Student: The target is a histidine kinase from Nonomuraea cavernae, with this sequence: MQARDIAVQLPTVTVHDPVAKAVRVMAMGGLPGLIVVDDKSRPRMVLPGTQVLRMAVPGAFQEDPALARTIDEAHADLFWQALGGLTVGDCLPRQQVAPVTVKLEATLLEVAALMARLRSPLVAVVDRTGELAGAITLGRLLTSLAMPDLDD

The starting minibinder is: SAERKRRLKKLYLRIMKEVEEAAEDLEEVEEELEEMDDFARIVAHGSASARYRILRQWASPIYAQILAA

Predicted starting complex, target first:
Amino acid sequence: MQARDIAVQLPTVTVHDPVAKAVRVMAMGGLPGLIVVDDKSRPRMVLPGTQVLRMAVPGAFQEDPALARTIDEAHADLFWQALGGLTVGDCLPRQQVAPVTVKLEATLLEVAALMARLRSPLVAVVDRTGELAGAITLGRLLTSLAMPDLDD
Amino acid sequence: SAERKRRLKKLYLRIMKEVEEAAEDLEEVEEELEEMDDFARIVAHGSASARYRILRQWASPIYAQILAA
């Protein structure tokens, strides 16, 4: 079984898209993140939903979430106000550790290895030209591994 | 109450330290931009400038709550 056999078509974003759009797309589709493409439709990074949270929330609250109780509930919309001014590029981590892609003919083990290395909830699948051909979510990968195909 | 005001002041000072660190980080990133490709430049400058702006947005209403307490 190859990456092409479990890849699906998922919506993408660019660094210029508003974060609010990315959040709505993730929420409506139940997606754990989105693939970020450049102007030639080549996948460059993954934006995990948790990365949006890490950018919007002060480190003090991330270290001790109970501190968030010290501010009034009237300021509960501060989180959404912070997001309203952001683009996807504003939320991406600066360090690129490894490519976020596999080829269509990649094995499921290759896909699993890449997801584990990136600690990513999804990866991009590319064709011979390097253009985006699809994506594989962790859920699709785990389902395929847990319910092996009878053809092998 | 006096305890809540003390906790808000402590939180404010922690966030203001994060603001200062974000400002320093933005300055360092701006010095390195020429060495980056276009995608990396957009991400590095965008994330550094946004983090600074976001932390300042959180600090202002906390300061207002301290004055009101």

Tutor: Every structure and binding outcome here is a computational prediction, not a measurement.

Student: Assume the binder gets R to N at position 51 and I to L at position 62. Is binding predicted to drop?

Tutor: Yes, it's predicted to drop, so the parent sequence stays. Binder R51 hydrogen-bonds to the backbone of target M55 and V57, while the shorter asparagine only grazes M55. Either residue at 62 rests against target I71, so the lost bonds are the likelier cause.

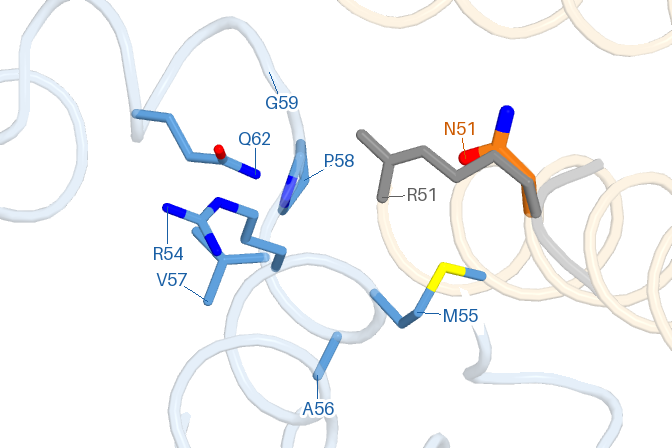
R to N at position 51 near target M55 and V57, with the old side chain gray, the new one orange and target residues blue. These views use one predicted model apiece and draw its polar contacts as dashes; the description keeps to bonds found in a majority of the models.

Student: Say whether R to Y at position 4, with D to E at position 37, raises predicted binding.

Tutor: It doesn't; it lowers it sharply. In the parent sequence, R4 hydrogen-bonds to the backbone of target T70, and D37 forms a salt bridge with target R44. The mutant has no reliable placement, so I can't separate the swaps.

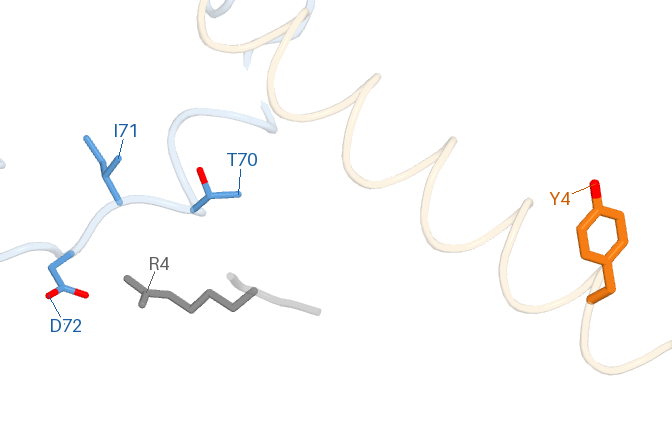
R to Y at position 4, near target T70, I71 and D72.

Student: Do E to H at position 18 and Q to W at position 65 leave binding intact?

Tutor: No, they badly impair predicted binding. Binder E18 hydrogen-bonds to the backbone of target G59 and A60, and binder Q65 to target H75 and the D72 backbone. Rings may be unable to reproduce those bonds, though the mutant's position is uncertain.

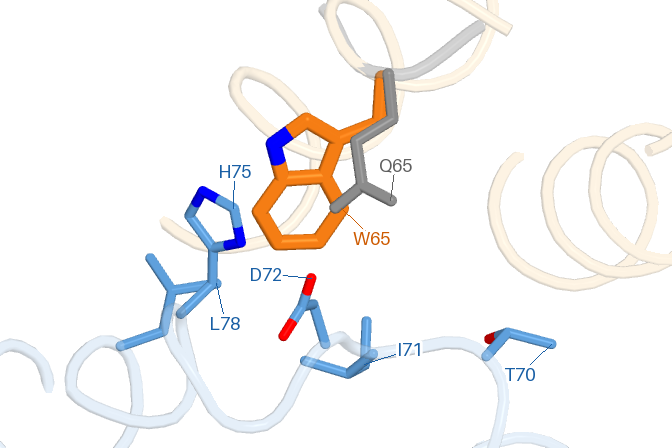
Q to W at position 65, near target D72 and H75.

Student: Suppose we introduce E to D at position 18 and A to M at position 44. Is binding expected to fall?

Tutor: Yes, it's expected to fall steeply, with no dependable binding geometry. Aspartate keeps the charge but may be too short to reach the target backbone at G59 and A60. Binder A44 lies against target R94, and that swap could contribute too.

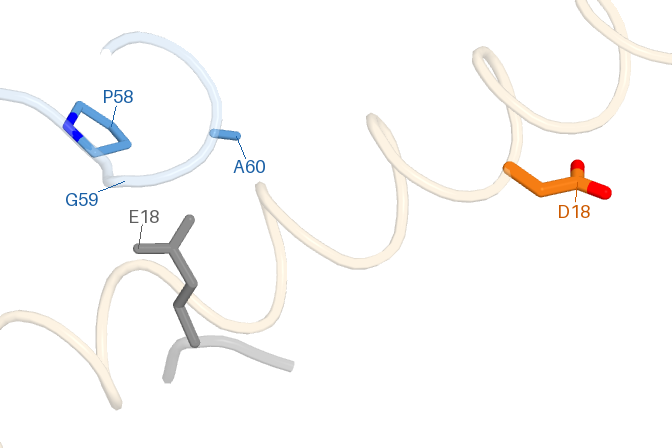
E to D at position 18, near target P58, G59 and A60.

Student: Does E to Q at position 18, with A to L at position 48, raise binding?

Tutor: It doesn't; predicted binding is far lower. Binder Q18 still touches target G59 but loses the backbone bonds, which suggests that spot needs a carboxylate. Binder L48 presses on target R94, which alanine only brushed. Meanwhile, binder D25 loses its salt bridge to R94, and binder R51 its backbone bonds.

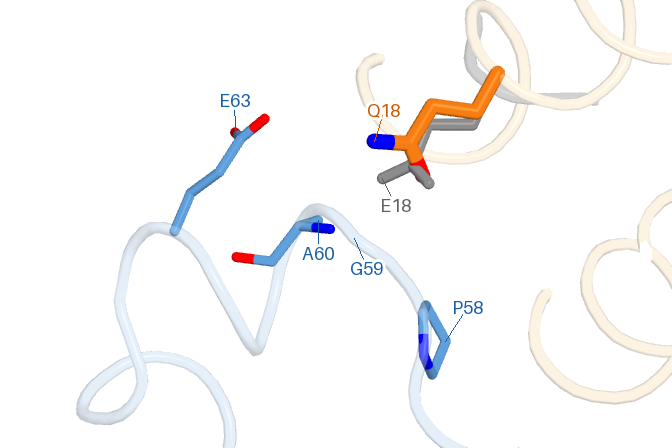
E to Q at position 18, near target G59 and A60.

Student: Does binding survive A to M at position 44 and I to W at position 54?

Tutor: No, it's predicted to suffer greatly. Binder I54 nestles among target A56, A82 and L86, a nonpolar patch where tryptophan may be too big. But the mutant can't be placed with confidence, and M44 also appears in an earlier losing pair.

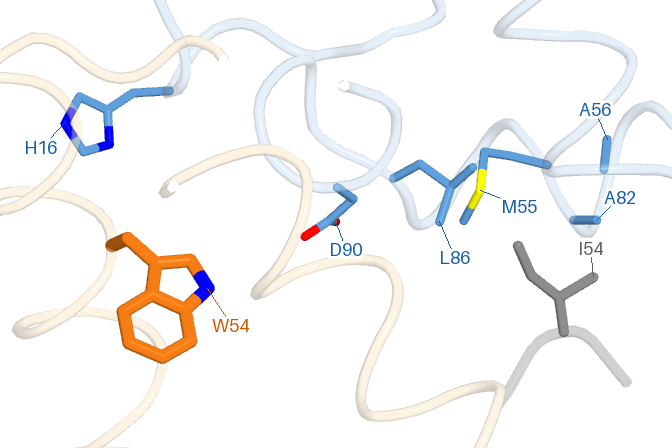
I to W at position 54, near target A56, A82 and L86.

Student: Assume L to F at position 8 and V to M at position 43. Is binding predicted to drop?

Tutor: Yes, a large drop is predicted. Binder L8 sits against target T70, and binder V43 against target L92. Both swaps add nonpolar bulk, so crowding is plausible, but there's no trustworthy structure to show it.

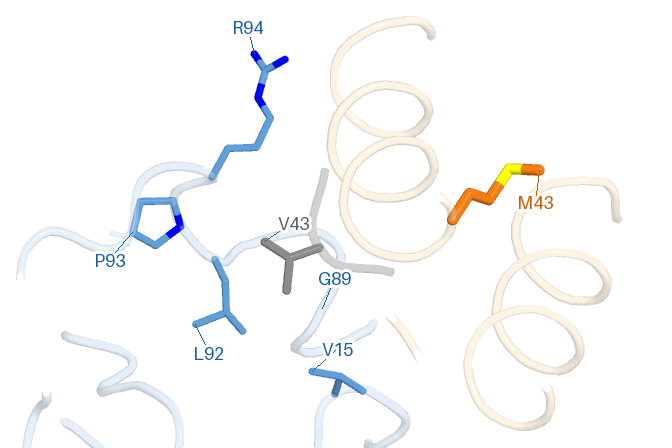
V to M at position 43, near target L92 and R94.

Student: Say whether D to E at position 25, with R to I at position 53, raises binding.

Tutor: It doesn't; it lowers predicted binding. Binder E25 keeps the salt bridge to target R94 and also leans against it. Binder I53 gives up arginine's faint contact with target G85 and L86. These small differences don't clearly explain the loss.

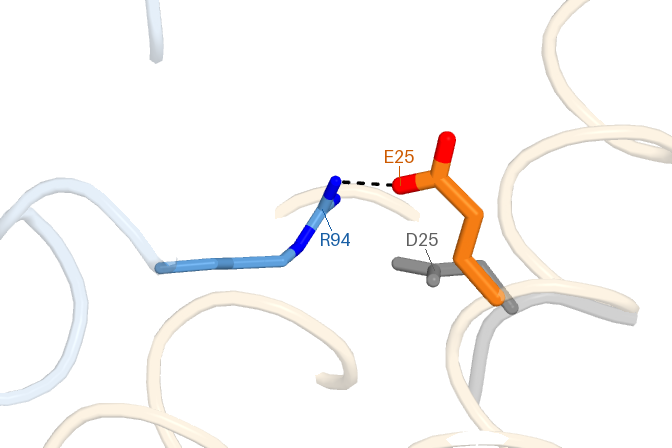
D to E at position 25, beside target R94.

Student: Do L to F at position 8 and Q to I at position 65 leave binding intact?

Tutor: No, modelled binding is much weaker and the arrangement unclear. Isoleucine's side chain can't make glutamine's hydrogen bonds to target D72 and H75. Still, binder F8 recurs from another losing pair, so either swap could be responsible.

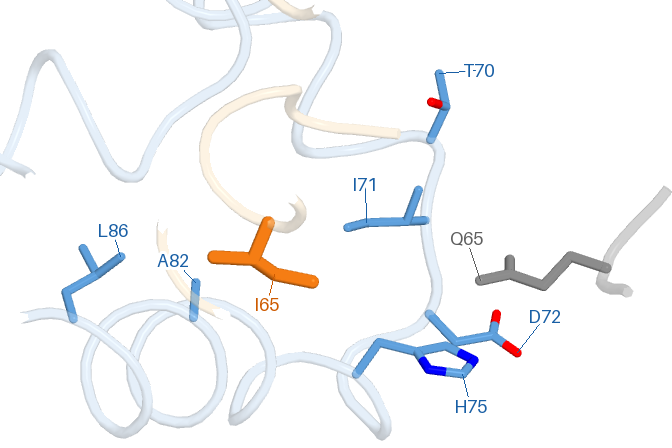
Q to I at position 65, near target I71, D72 and H75.

Student: With F to Y at position 39 and A to Y at position 44, is binding predicted to drop?

Tutor: No, it's predicted to stay about level, and the parent sequence is kept. Binder F39 touches target V15, V36, R44 and M45, whereas the more polar tyrosine keeps only R44. Binder Y44 adds a hydrogen bond to the backbone of target R94, and binder S47 also bonds to R94. The gains may offset the losses.

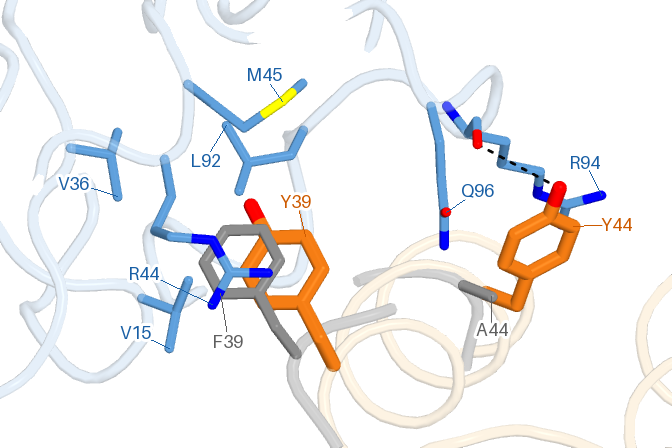
F to Y at position 39 and A to Y at position 44, near target V15, R44 and R94.

Student: Does A to T at position 50, with L to I at position 55, raise binding?

Tutor: It doesn't; computed binding falls a long way. Binder A50 lies against target D90, and binder L55 against target P58. Both replacements branch next to the backbone, which may strain the second helix or its fit, though no settled complex confirms that.

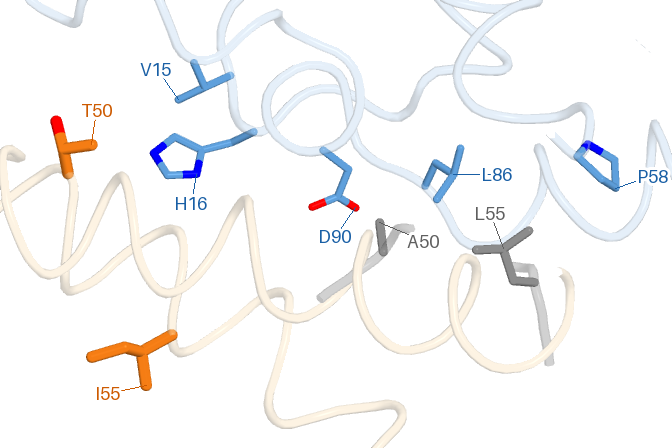
A to T at position 50 and L to I at position 55, near target P58, L86 and D90.

Student: Do A to E at position 40 and Q to F at position 57 leave binding intact?

Tutor: Yes, and they're predicted to improve it, so both enter the parent sequence. Binder Q57 only skims target L78 and A82, while phenylalanine lies against both and Q81. Binder A50 gains contact with target L86, and binder I54 with target M55, though binder Q65 lets go of target H75. Position 40 makes no lasting contact either way, so the ring probably helps by covering nonpolar surface, but its effect isn't isolated.

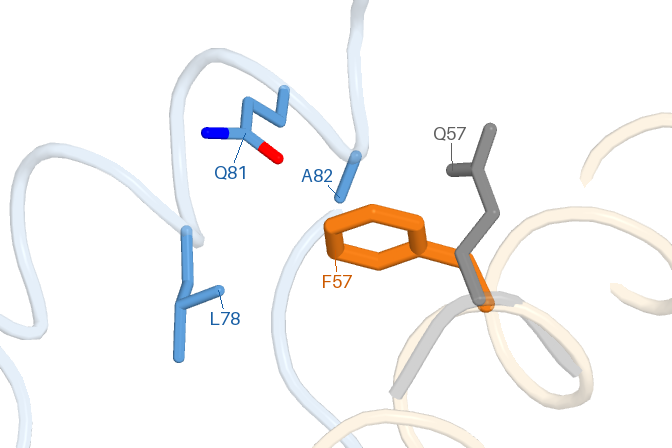
Q to F at position 57, near target L78, Q81 and A82.

Student: Assume this parent sequence gets V to Q at position 29 and I to W at position 62. Is binding predicted to drop?

Tutor: Yes, it's predicted to drop heavily. Binder V29 meets target R94, and binder I62 meets target I71. Glutamine adds polarity and tryptophan considerable bulk. Either might spoil a small nonpolar contact, but the mutant's placement is too uncertain to tell.

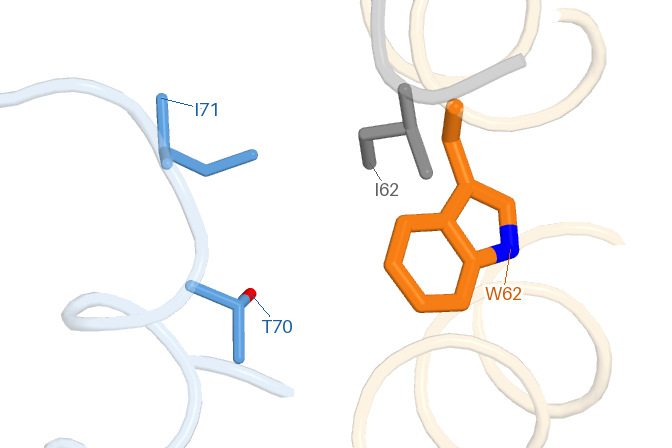
I to W at position 62, near target T70 and I71.

Student: Say whether A to E at position 44, with A to V at position 50, raises binding.

Tutor: It doesn't; predicted binding is far lower, with no convincing fit, even though position 44 offers an acid to target R94. Binder A50 tucks against target L86 and D90. Both threonine and valine there accompany large losses, hinting at limited room, although neither comes alone.

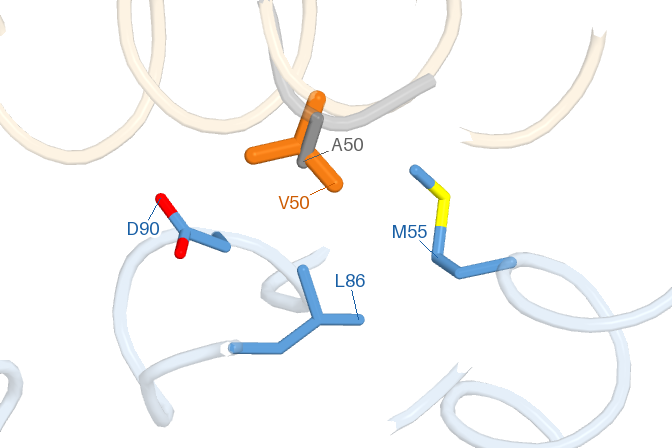
A to V at position 50, near target M55, L86 and D90.

Student: Do D to E at position 25 and W to F at position 58 preserve binding?

Tutor: No, they severely impair it in the prediction. Binder W58 hydrogen-bonds to the backbone of target A56 and touches target P58, F61, I71 and L78. Phenylalanine is smaller, lacks the ring NH, and keeps only P58 and F61. Binder E25 retains the salt bridge to target R94, and binder E32 adds another. Losing tryptophan therefore looks costlier, although E25 is also in an earlier, milder loss.

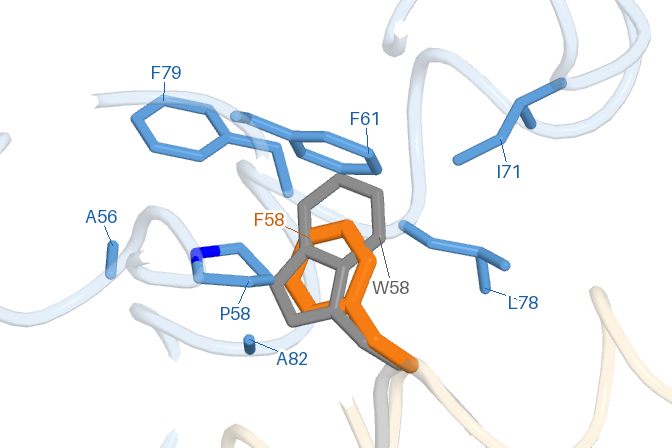
W to F at position 58, near target A56, P58, F61 and L78.

Student: Take P to I at position 61 and I to V at position 62. Is binding predicted to drop?

Tutor: No, it's predicted to rise, and both swaps join the parent sequence. Binder I61 touches target L78 as proline does, while binder V62 scarcely reaches target I71. Binder W58 also loses I71, and binder E18 gains target P58. The contacts don't explain the gain well. Proline lacks the backbone NH that helices use for hydrogen bonding, so replacing it may steady the second helix.

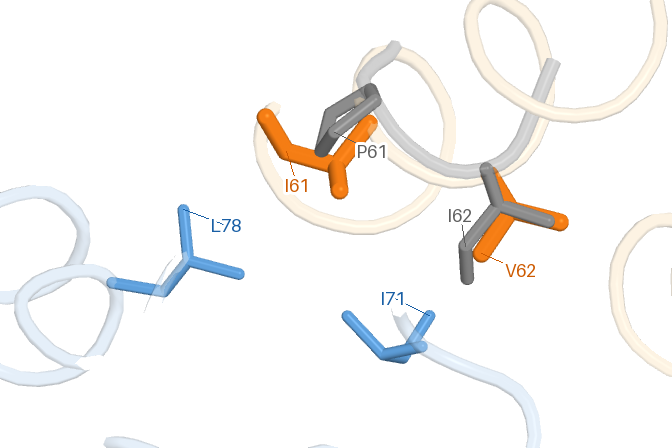
P to I at position 61 and I to V at position 62, near target I71 and L78.

Student: Does I to M at position 15, with I to F at position 54, raise binding?

Tutor: It doesn't; predicted binding is essentially flat, so neither is kept. Binder M15 touches target F61 as well as P58. Binder F54 keeps isoleucine's partners and adds target F79 and L83. Other contacts come and go, with binder L8, S47 and A50 losing target T70, R94 and L86 respectively, perhaps cancelling the extra packing.

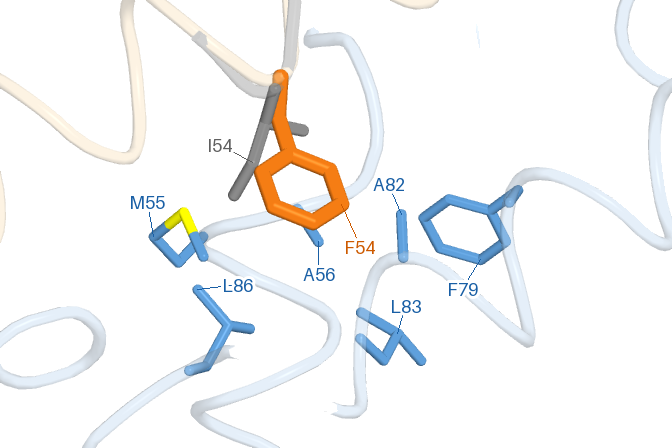
I to F at position 54, near target M55, F79, L83 and L86.

Student: Do V to A at position 29 and F to M at position 57 leave binding intact?

Tutor: No, predicted binding is much worse. Binder F57 covers target Q81 and A82, while flexible methionine holds only A82, which fits a preference for a broad ring. Position 29 hardly reaches target R94 either way, but binder A44 and S47 lose their contacts with it, so both swaps may matter.

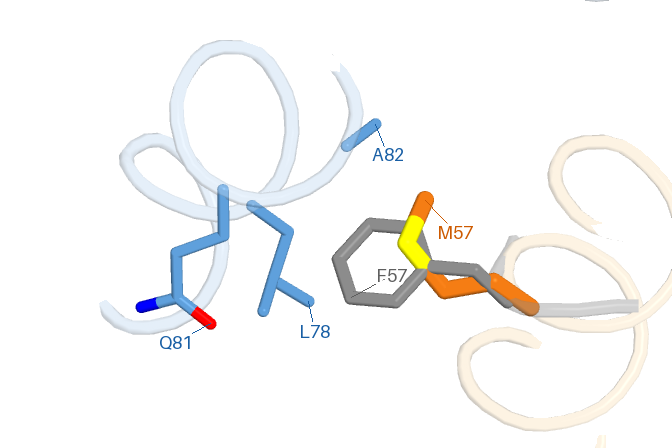
F to M at position 57, near target L78, Q81 and A82.

Student: Which design comes out best overall?

Tutor: The one with A to E at position 40, Q to F at position 57, P to I at position 61 and I to V at position 62. It's predicted to bind far better than the start, with a confidently modelled interface. Its sequence is: SAERKRRLKKLYLRIMKEVEEAAEDLEEVEEELEEMDDFERIVAHGSASARYRILRFWASIVYAQILAA

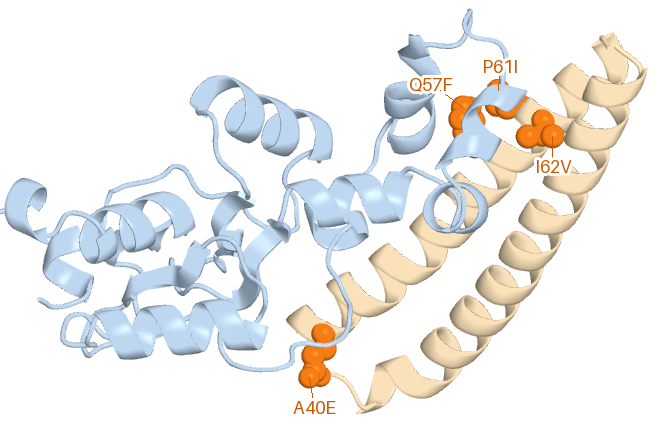
The whole final complex, with the target pale blue, the binder pale orange and side chains that differ from the start as orange spheres.

Student: So what does this target want from a binder?

Tutor: The predictions favor a nonpolar core against target M55 to F61 and L78 to L86. On the binder, that means tryptophan at 58, phenylalanine at 57, and isoleucine or phenylalanine at 54, supported by L11, I15 and L55. They also favor the proline-free pairing of I61 and V62.

Around that core, they favor polar side chains that reach the target's backbone: binder E18 to G59 and A60, R51 to M55 and V57, Q65 to D72, and R4 to T70. Binder D25 and S47 hold target R94, while binder F39 covers target V15 and M45.

They disfavor shortening or neutralizing binder E18 or R51, shrinking W58, branching at 50, and tryptophan at 54 or 62. Since every mutant carries a pair of swaps, each of those single-position lessons remains an inference.